# Tracing substitutions in an antibody against a PadR regulator

The target was a DNA-binding transcriptional regulator of the PadR family from Actinomycetes, possibly a single domain. Its site combined a helix, neighbouring strands and a loop.

Target sequence: MEKLGRVGKATLDVLDALANAEEDQHGFALAKQVGRPTGSIYPALSRLEEAGWLESYWAEPAPEGRPRRRLYHLTEEGRQAAHELLSEKRSIAARKSVGKRSVPAFPGLVES

Starting antibody Fv: VH: EVQLVESGGGLVQPGGSLRLSCAASEFFSDKQASSWVRQAPGKGLEWVSVIWPGGTTFYADSVKGRFTISRDNSKNTLYLQMNSLRAEDTGVYYCARDRSAHKFYWGQGTLVTVSS VL: DIQMTQSPSSLSASVGDRVTITCQASQDIGGLLNWYQQKPGKAPKLLIFDASLLATGVPSRFSASGSGTDFTFTISSLQPEDIATYYCHQAYTNLDTFGQGTRLEIK

Predicted complex (target, then binder):
Amino acid sequence: MEKLGRVGKATLDVLDALANAEEDQHGFALAKQVGRPTGSIYPALSRLEEAGWLESYWAEPAPEGRPRRRLYHLTEEGRQAAHELLSEKRSIAARKSVGKRSVPAFPGLVES
Amino acid sequence: EVQLVESGGGLVQPGGSLRLSCAASEFFSDKQASSWVRQAPGKGLEWVSVIWPGGTTFYADSVKGRFTISRDNSKNTLYLQMNSLRAEDTGVYYCARDRSAHKFYWGQGTLVTVSS
Amino acid sequence: DIQMTQSPSSLSASVGDRVTITCQASQDIGGLLNWYQQKPGKAPKLLIFDASLLATGVPSRFSASGSGTDFTFTISSLQPEDIATYYCHQAYTNLDTFGQGTRLEIK
Repeated sequence: MEKLGRVGKATLDVLDALANAEEDQHGFALAKQVGRPTGSIYPALSRLEEAGWLESYWAEPAPEGRPRRRLYHLTEEGRQAAHELLSEKRSIAARKSVGKRSVPAFPGLVES
Repeated sequence: EVQLVESGGGLVQPGGSLRLSCAASEFFSDKQASSWVRQAPGKGLEWVSVIWPGGTTFYADSVKGRFTISRDNSKNTLYLQMNSLRAEDTGVYYCARDRSAHKFYWGQGTLVTVSS
Repeated sequence: DIQMTQSPSSLSASVGDRVTITCQASQDIGGLLNWYQQKPGKAPKLLIFDASLLATGVPSRFSASGSGTDFTFTISSLQPEDIATYYCHQAYTNLDTFGQGTRLEIK
């Protein structure tokens, strides 16, 4: 699994959603959950998959007339790395907000 | 890395039958589809058939009713039963397993020649 | 089966030229179209997925657009290493389909 370079907000939101999911997620459902267009999250999903943080596969065959959908899940190594990265970013955000009021810098992230 | 090895190709007369096998070196997750893809001499790639993890199968119109894809998960082996073979079925047959939604592991191919 | 028709079947161009290849699907496939590059003796390499998204590590001179039935693939400035056969590939139906391929050569 490769380390990521600079990590944008879309990538962090996707990682948070996948880390807290009880089941594998469609790209459409991920986009809806994180409040971003599908076109803004697919580049993040592609980079994460190429780096070995997540895997995608096709859902069961689509009903006639419906398109196939990709499902995504974190790899075991990706899940561990995502928890570490998200924890680090929350810690940095907490230090920056001490003078104002403590709130998560990444709305929608789940504290662990 | 997954290795895929096809076997069962050969020379067969029109109207004959052949069964192809594809053995995998490693166990896949139960979330990966498996396919047969063929390439006629000097031509492009044609997706022949797929079997999805739940067992649902799909076939190209050119082979429907003549070919049957199946698998034995306990042996990590994919099969293609080819009946009523025609000259246009001649080509190299590859097995392919999903590596991801848009990437595949490919075998080396096995040659099928249908000729009188 | 979905028919995927590429144009042209073959193409000669000079280094530095803009190259355009089109792909037409026999039915509406939304944006579930990918573009692959295949060099002799090599497995196909994904360049573009979901009609317009550049795969990781693919040079920015490659681009694509389209939806529905009509799709376009472009190399903005042809390089010698781009000599290959290019395929469009649909992932809309439960069985994939390739176009017939476009062979690209240098003049």

Numbering is sequential along each chain; antibody residues are marked VH or VL, and unmarked residues are the target's. However plausible, these structures and binding effects were computed, not measured. Each round modified the incumbent, the best design so far.

## Round 1

The VH G54R/S100F variant's affinity was estimated to be far below the incumbent's. VH G54 had no stable contact, while VH S100 had hydrogen-bonded to E49, which a phenylalanine side chain cannot do. That loss may have mattered, but the variant could not be placed reliably.

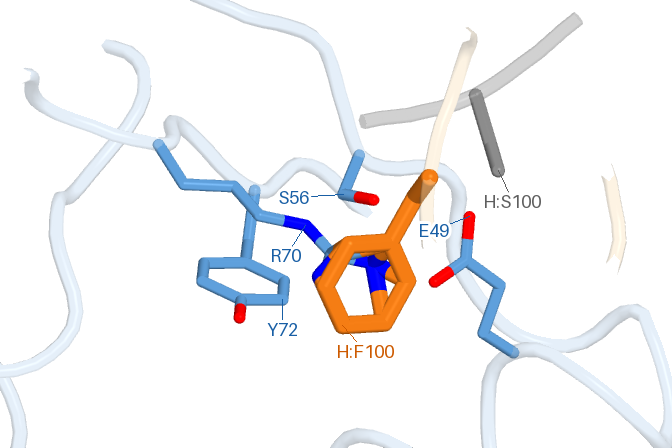
VH S100F beside target E49, S56 and R70, with the old side chain gray, the new one orange and target residues blue. Here and below, any dashes link polar atoms that lie close in one sampled model; only those that persist from model to model count as bonds in the text.

## Round 2

VL T56D/Y92W/T93Y was evaluated next and gave a looser predicted binder than the incumbent. VL T56 had rested against E50, which might repel aspartate, while VL Y92 and T93 had held the G65–R68 loop. The new pose was uncertain, leaving the cause open.

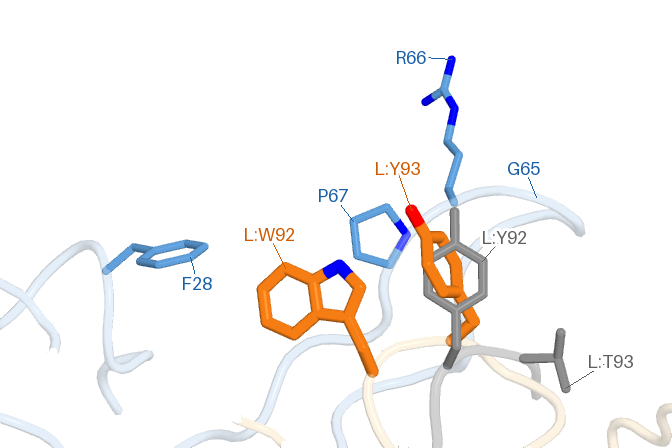
VL Y92W/T93Y beside target G65, R66 and P67.

## Round 3

On assessment, VH P53E/S100V with VL L32M was predicted to underperform the incumbent badly. Valine removed the VH S100 hydroxyl, a plausible cost at E49, since VH P53 and VL L32 had scarcely engaged the target. No dependable pose emerged to check this.

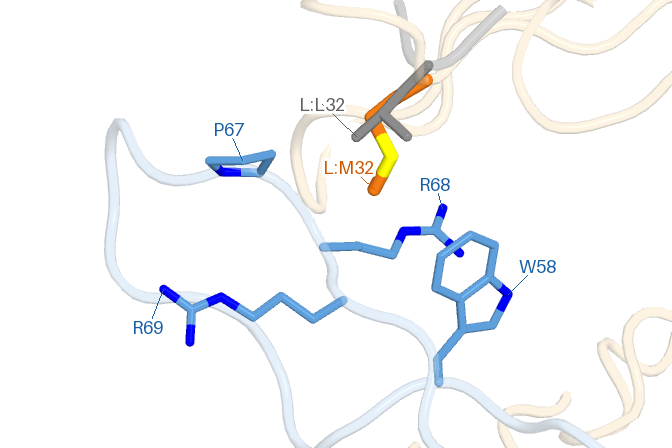
VL L32M, overlaid on the earlier pose, near target P67 and R68.

## Round 4

Estimated affinity for VH A101Q with VL L95D fell far below the incumbent's. VH A101 had nestled against S56, Y57, W58 and R70 while making backbone hydrogen bonds; VL L95 had only grazed R68. Glutamine was perhaps too bulky, although its placement was unresolved.

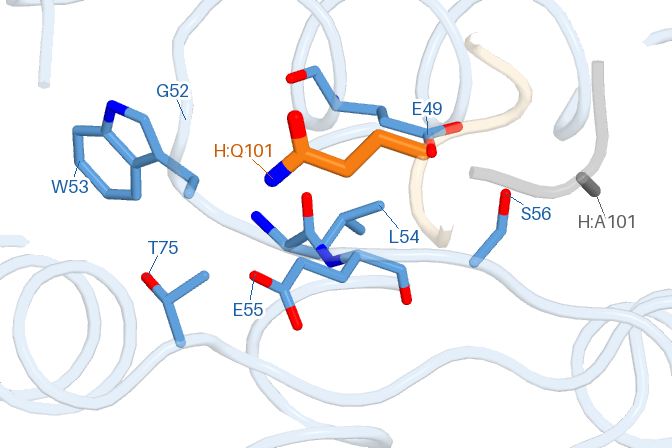
VH A101Q, overlaid on the earlier pose, near target E49, E55 and S56.

## Round 5

Evaluating VH F58Y with VL L32M/Y92R gave a much looser predicted binder. VH F58 had lain against P61, and VL Y92 against R66 and P67. Arginine may have been unwelcome beside that positively charged stretch, but the new contacts could not be established.

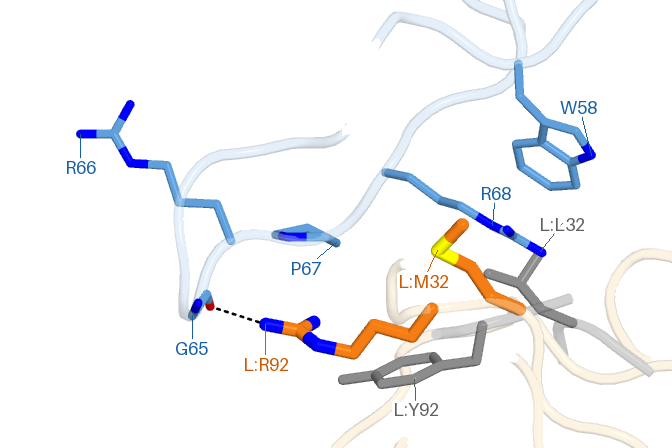
VL L32M/Y92R beside target R66, P67 and R68.

## Round 6

VH D98E/S100K was assessed and, in the model, fared far worse than the incumbent. VH D98 had merely brushed W58. Lysine could in principle have replaced the VH S100 hydrogen bond to E49 with a salt bridge; without a trustworthy pose, the result went unexplained.

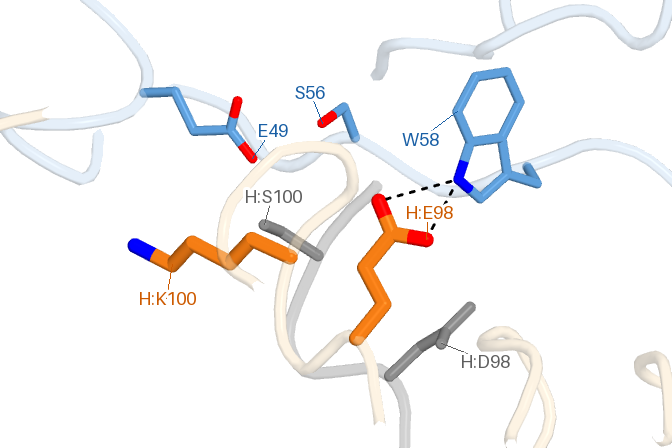
VH D98E/S100K beside target E49, S56 and W58.

## Round 7

With VH A101R and VL N94S, affinity was estimated to be much lower, so the starting design remained the incumbent. Arginine may have crowded the strand beside VH A101, and serine may have fallen short of VL N94's partners, P61 and A62. The variant's position was uncertain.

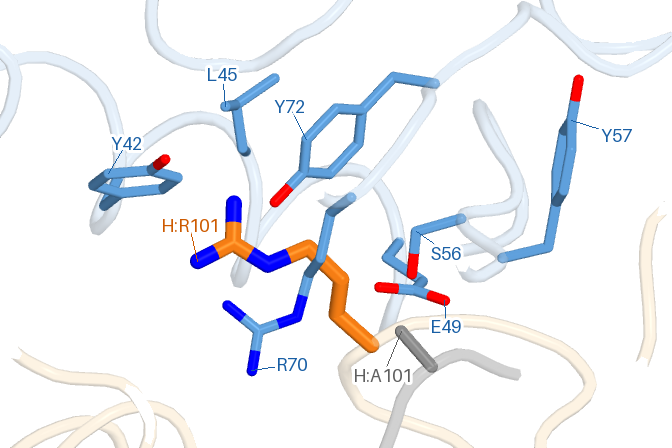
VH A101R, overlaid on the earlier pose, near target E49, S56 and R70.

## Round 8

Next came VH W52Y/F58L with VL L32S, which gave a tighter predicted binder and became the incumbent. VH Y52 kept tryptophan's packing against W58, P61 and R68, gave up E60, and added a hydrogen bond to R68. VH L58 lost phenylalanine's contact with P61, and VL S32 made no lasting contact.

Elsewhere, the VH G54 backbone bonded to E60 and VH D98 formed a salt bridge with R70, while VH A101 lost some strand contacts. The new polar bonds plausibly helped, but no substitution could be credited alone.

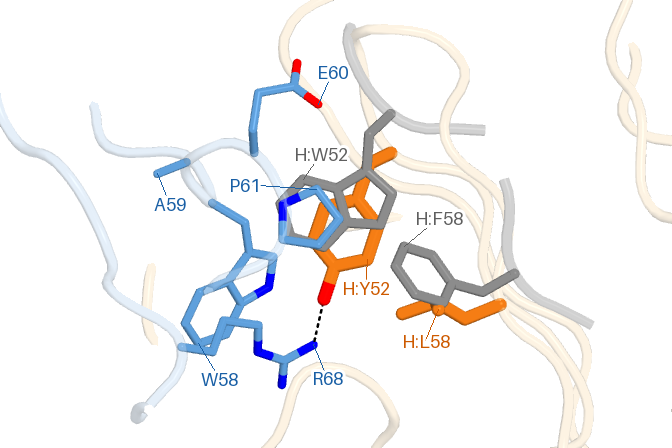
VH W52Y/F58L beside target W58, P61 and R68.

## Round 9

Once assessed, VH Y52A with VL Y92W was expected to trail the new incumbent by far. No reliable pose was found, but alanine could supply neither the ring that had met W58 and P61 nor a hydroxyl for R68. The effect of replacing VL Y92, beside P67, could not be separated.

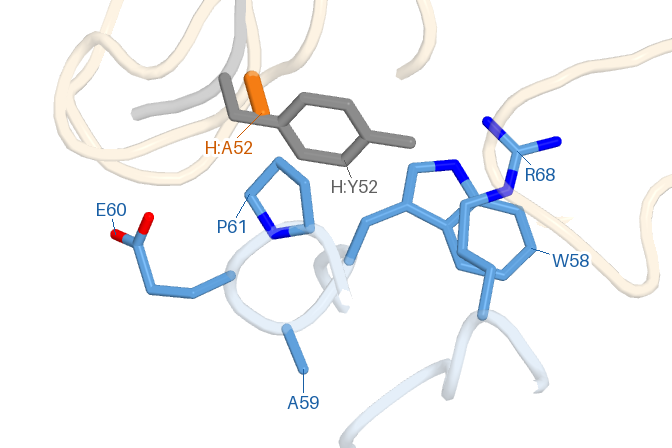
VH Y52A beside target W58, P61 and R68.

## Round 10

The affinity of VH R99K with VL Y92W was estimated to exceed the incumbent's, and both substitutions were carried forward. VL W92 kept the backbone bond to R68 and extended its packing from P67 to G65 and R66, suggesting that the larger ring suited this loop. VH K99 lost arginine's marginal contact with R70. In hindsight, VH Y52A was the likelier liability in round 9.

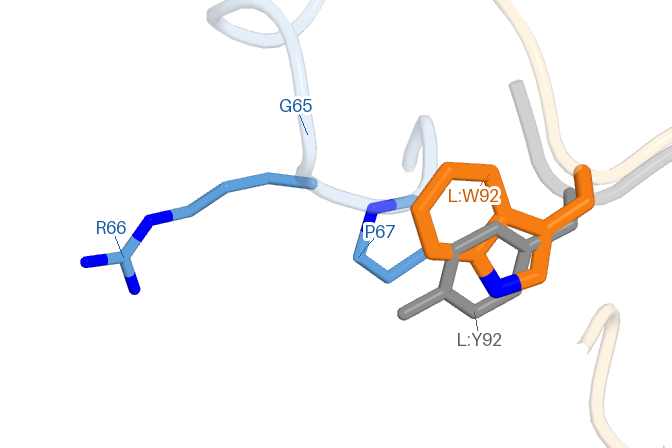
VL Y92W beside target G65, R66 and P67.

## Round 11

Evaluation of VH D98H/A101M with VL L53N yielded a much looser predicted binder than the incumbent. Histidine lost the salt bridge to R70, and asparagine lost leucine's contact with P43. Methionine lay against S56, Y57, W58 and R70, but alanine's backbone bonds to E49 and S56 disappeared. The added packing apparently did not repay these losses.

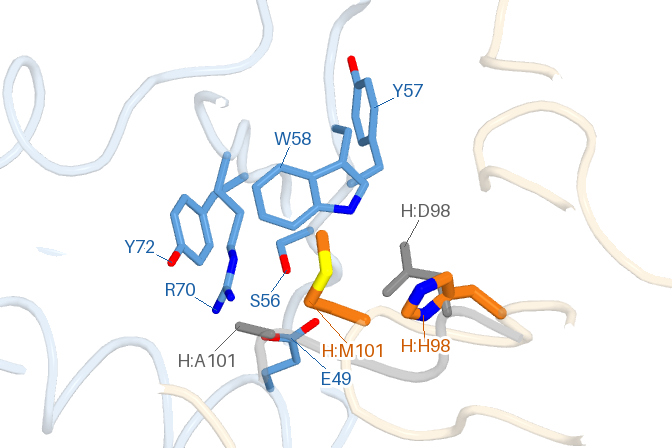
VH D98H/A101M beside target S56, W58 and R70.

## Round 12

VH K31E with VL F49Q was assessed and predicted to underperform the incumbent greatly. Where lysine had skimmed Y57, glutamate put a negative charge near E55, probably causing repulsion. Glutamine retained little of the packing that VL F49, a framework residue, had made against S46.

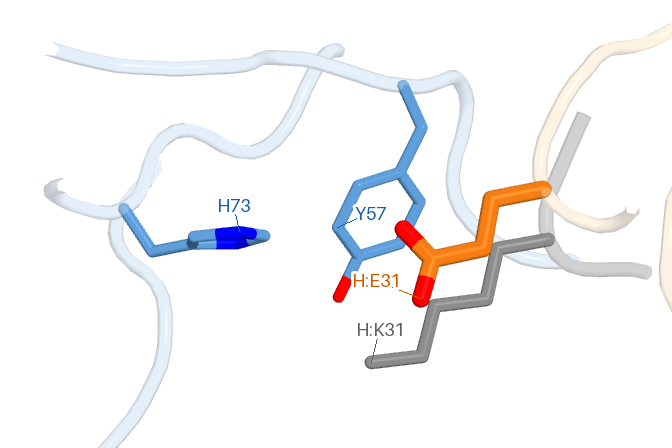
VH K31E beside target Y57 and H73.

## Round 13

For VH G54L/K103F, estimated affinity was far lower than the incumbent's. Leucine kept the backbone bond to E60 and added packing there, but phenylalanine abolished the salt bridge to E50. The VH D98 bridge to R70 also vanished, and a regained one between VH K31 and target D24 seemingly could not compensate.

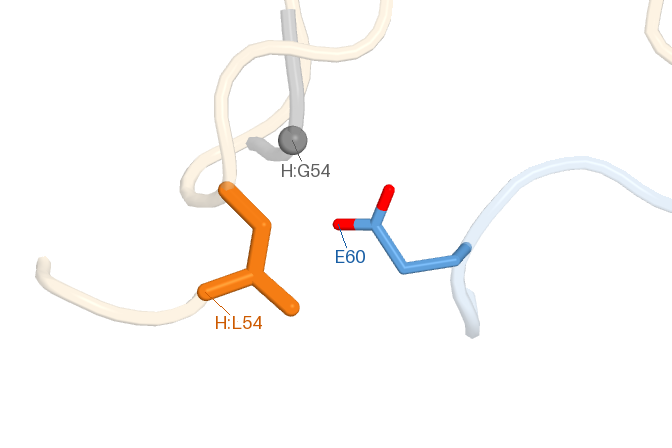
VH G54L beside target E60.

## Round 14

When VH Y52W/S100G was evaluated, modelled binding was much looser. Tryptophan bonded to the A59 backbone and touched E60 and P61, but lost tyrosine's W58 packing and R68 hydrogen bond. Glycine nearly abandoned E49 and may have made its own loop more flexible. Either substitution could have been responsible.

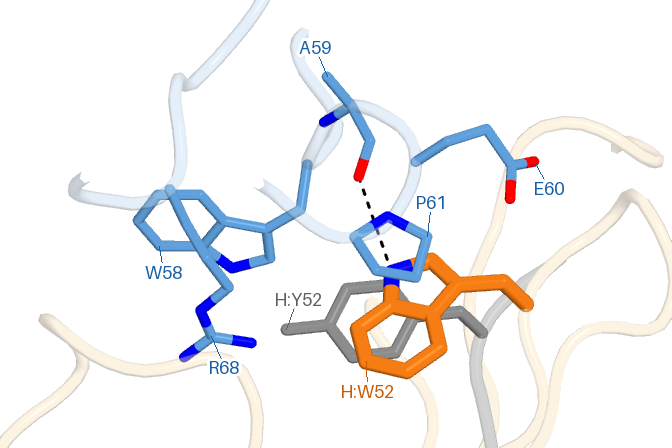
VH Y52W beside target W58, A59, P61 and R68.

## Round 15

On assessment, VH Y52K with VL T93S fell far short of the incumbent in predicted binding. Lysine replaced an aromatic partner of R68 with a potentially repulsive charge, whereas serine could in principle have kept VL T93's backbone bond to R68. The pose was too uncertain to confirm this.

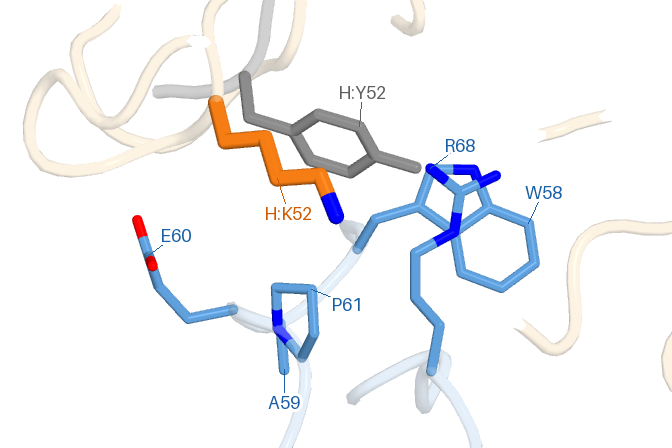
VH Y52K beside target W58, P61 and R68.

## The resulting design

The best design came from round 10 and carried VH W52Y/F58L/R99K and VL L32S/Y92W. It was predicted to bind far better than the start, with moderate confidence in its interface.

Final sequence: VH: EVQLVESGGGLVQPGGSLRLSCAASEFFSDKQASSWVRQAPGKGLEWVSVIYPGGTTLYADSVKGRFTISRDNSKNTLYLQMNSLRAEDTGVYYCARDKSAHKFYWGQGTLVTVSS VL: DIQMTQSPSSLSASVGDRVTITCQASQDIGGSLNWYQQKPGKAPKLLIFDASLLATGVPSRFSASGSGTDFTFTISSLQPEDIATYYCHQAWTNLDTFGQGTRLEIK

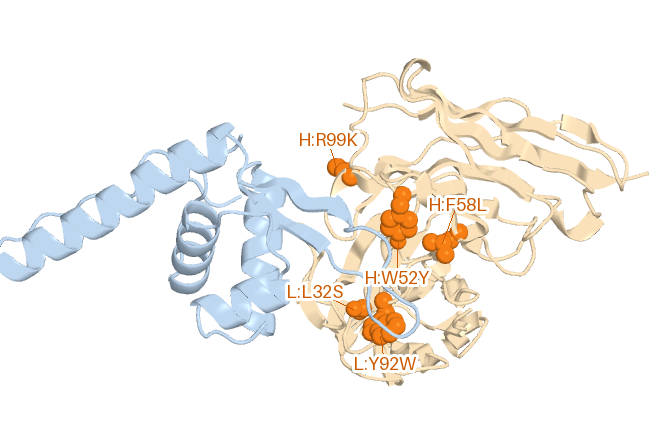
The whole final complex, with the target pale blue, the antibody pale orange and side chains that differ from the start as orange spheres.

## What this target wants

The predictions favored aromatic residues along the target's loop: tyrosine at VH 52 against W58, P61 and R68, and tryptophan at VL 92 across G65–P67. Target R68 was a hub, also held by the VL 91–94 backbone and VL D96.

Along the helix and strands, they favored complementary charges, with VH D98 facing R70 and VH K103 facing E50. Small side chains at VH S100 and VH A101 suited the surface around E49 and S56, while hydrophobic VL F49 and VL L53 covered S46 and P43.

Because substitutions always came in groups, the cautions are inferences. The predictions argued against enlarging VH A101, replacing VH S100, removing the ring at VH 52, breaking the salt bridges to E50 and R70, or placing acidic residues near E50 or E55.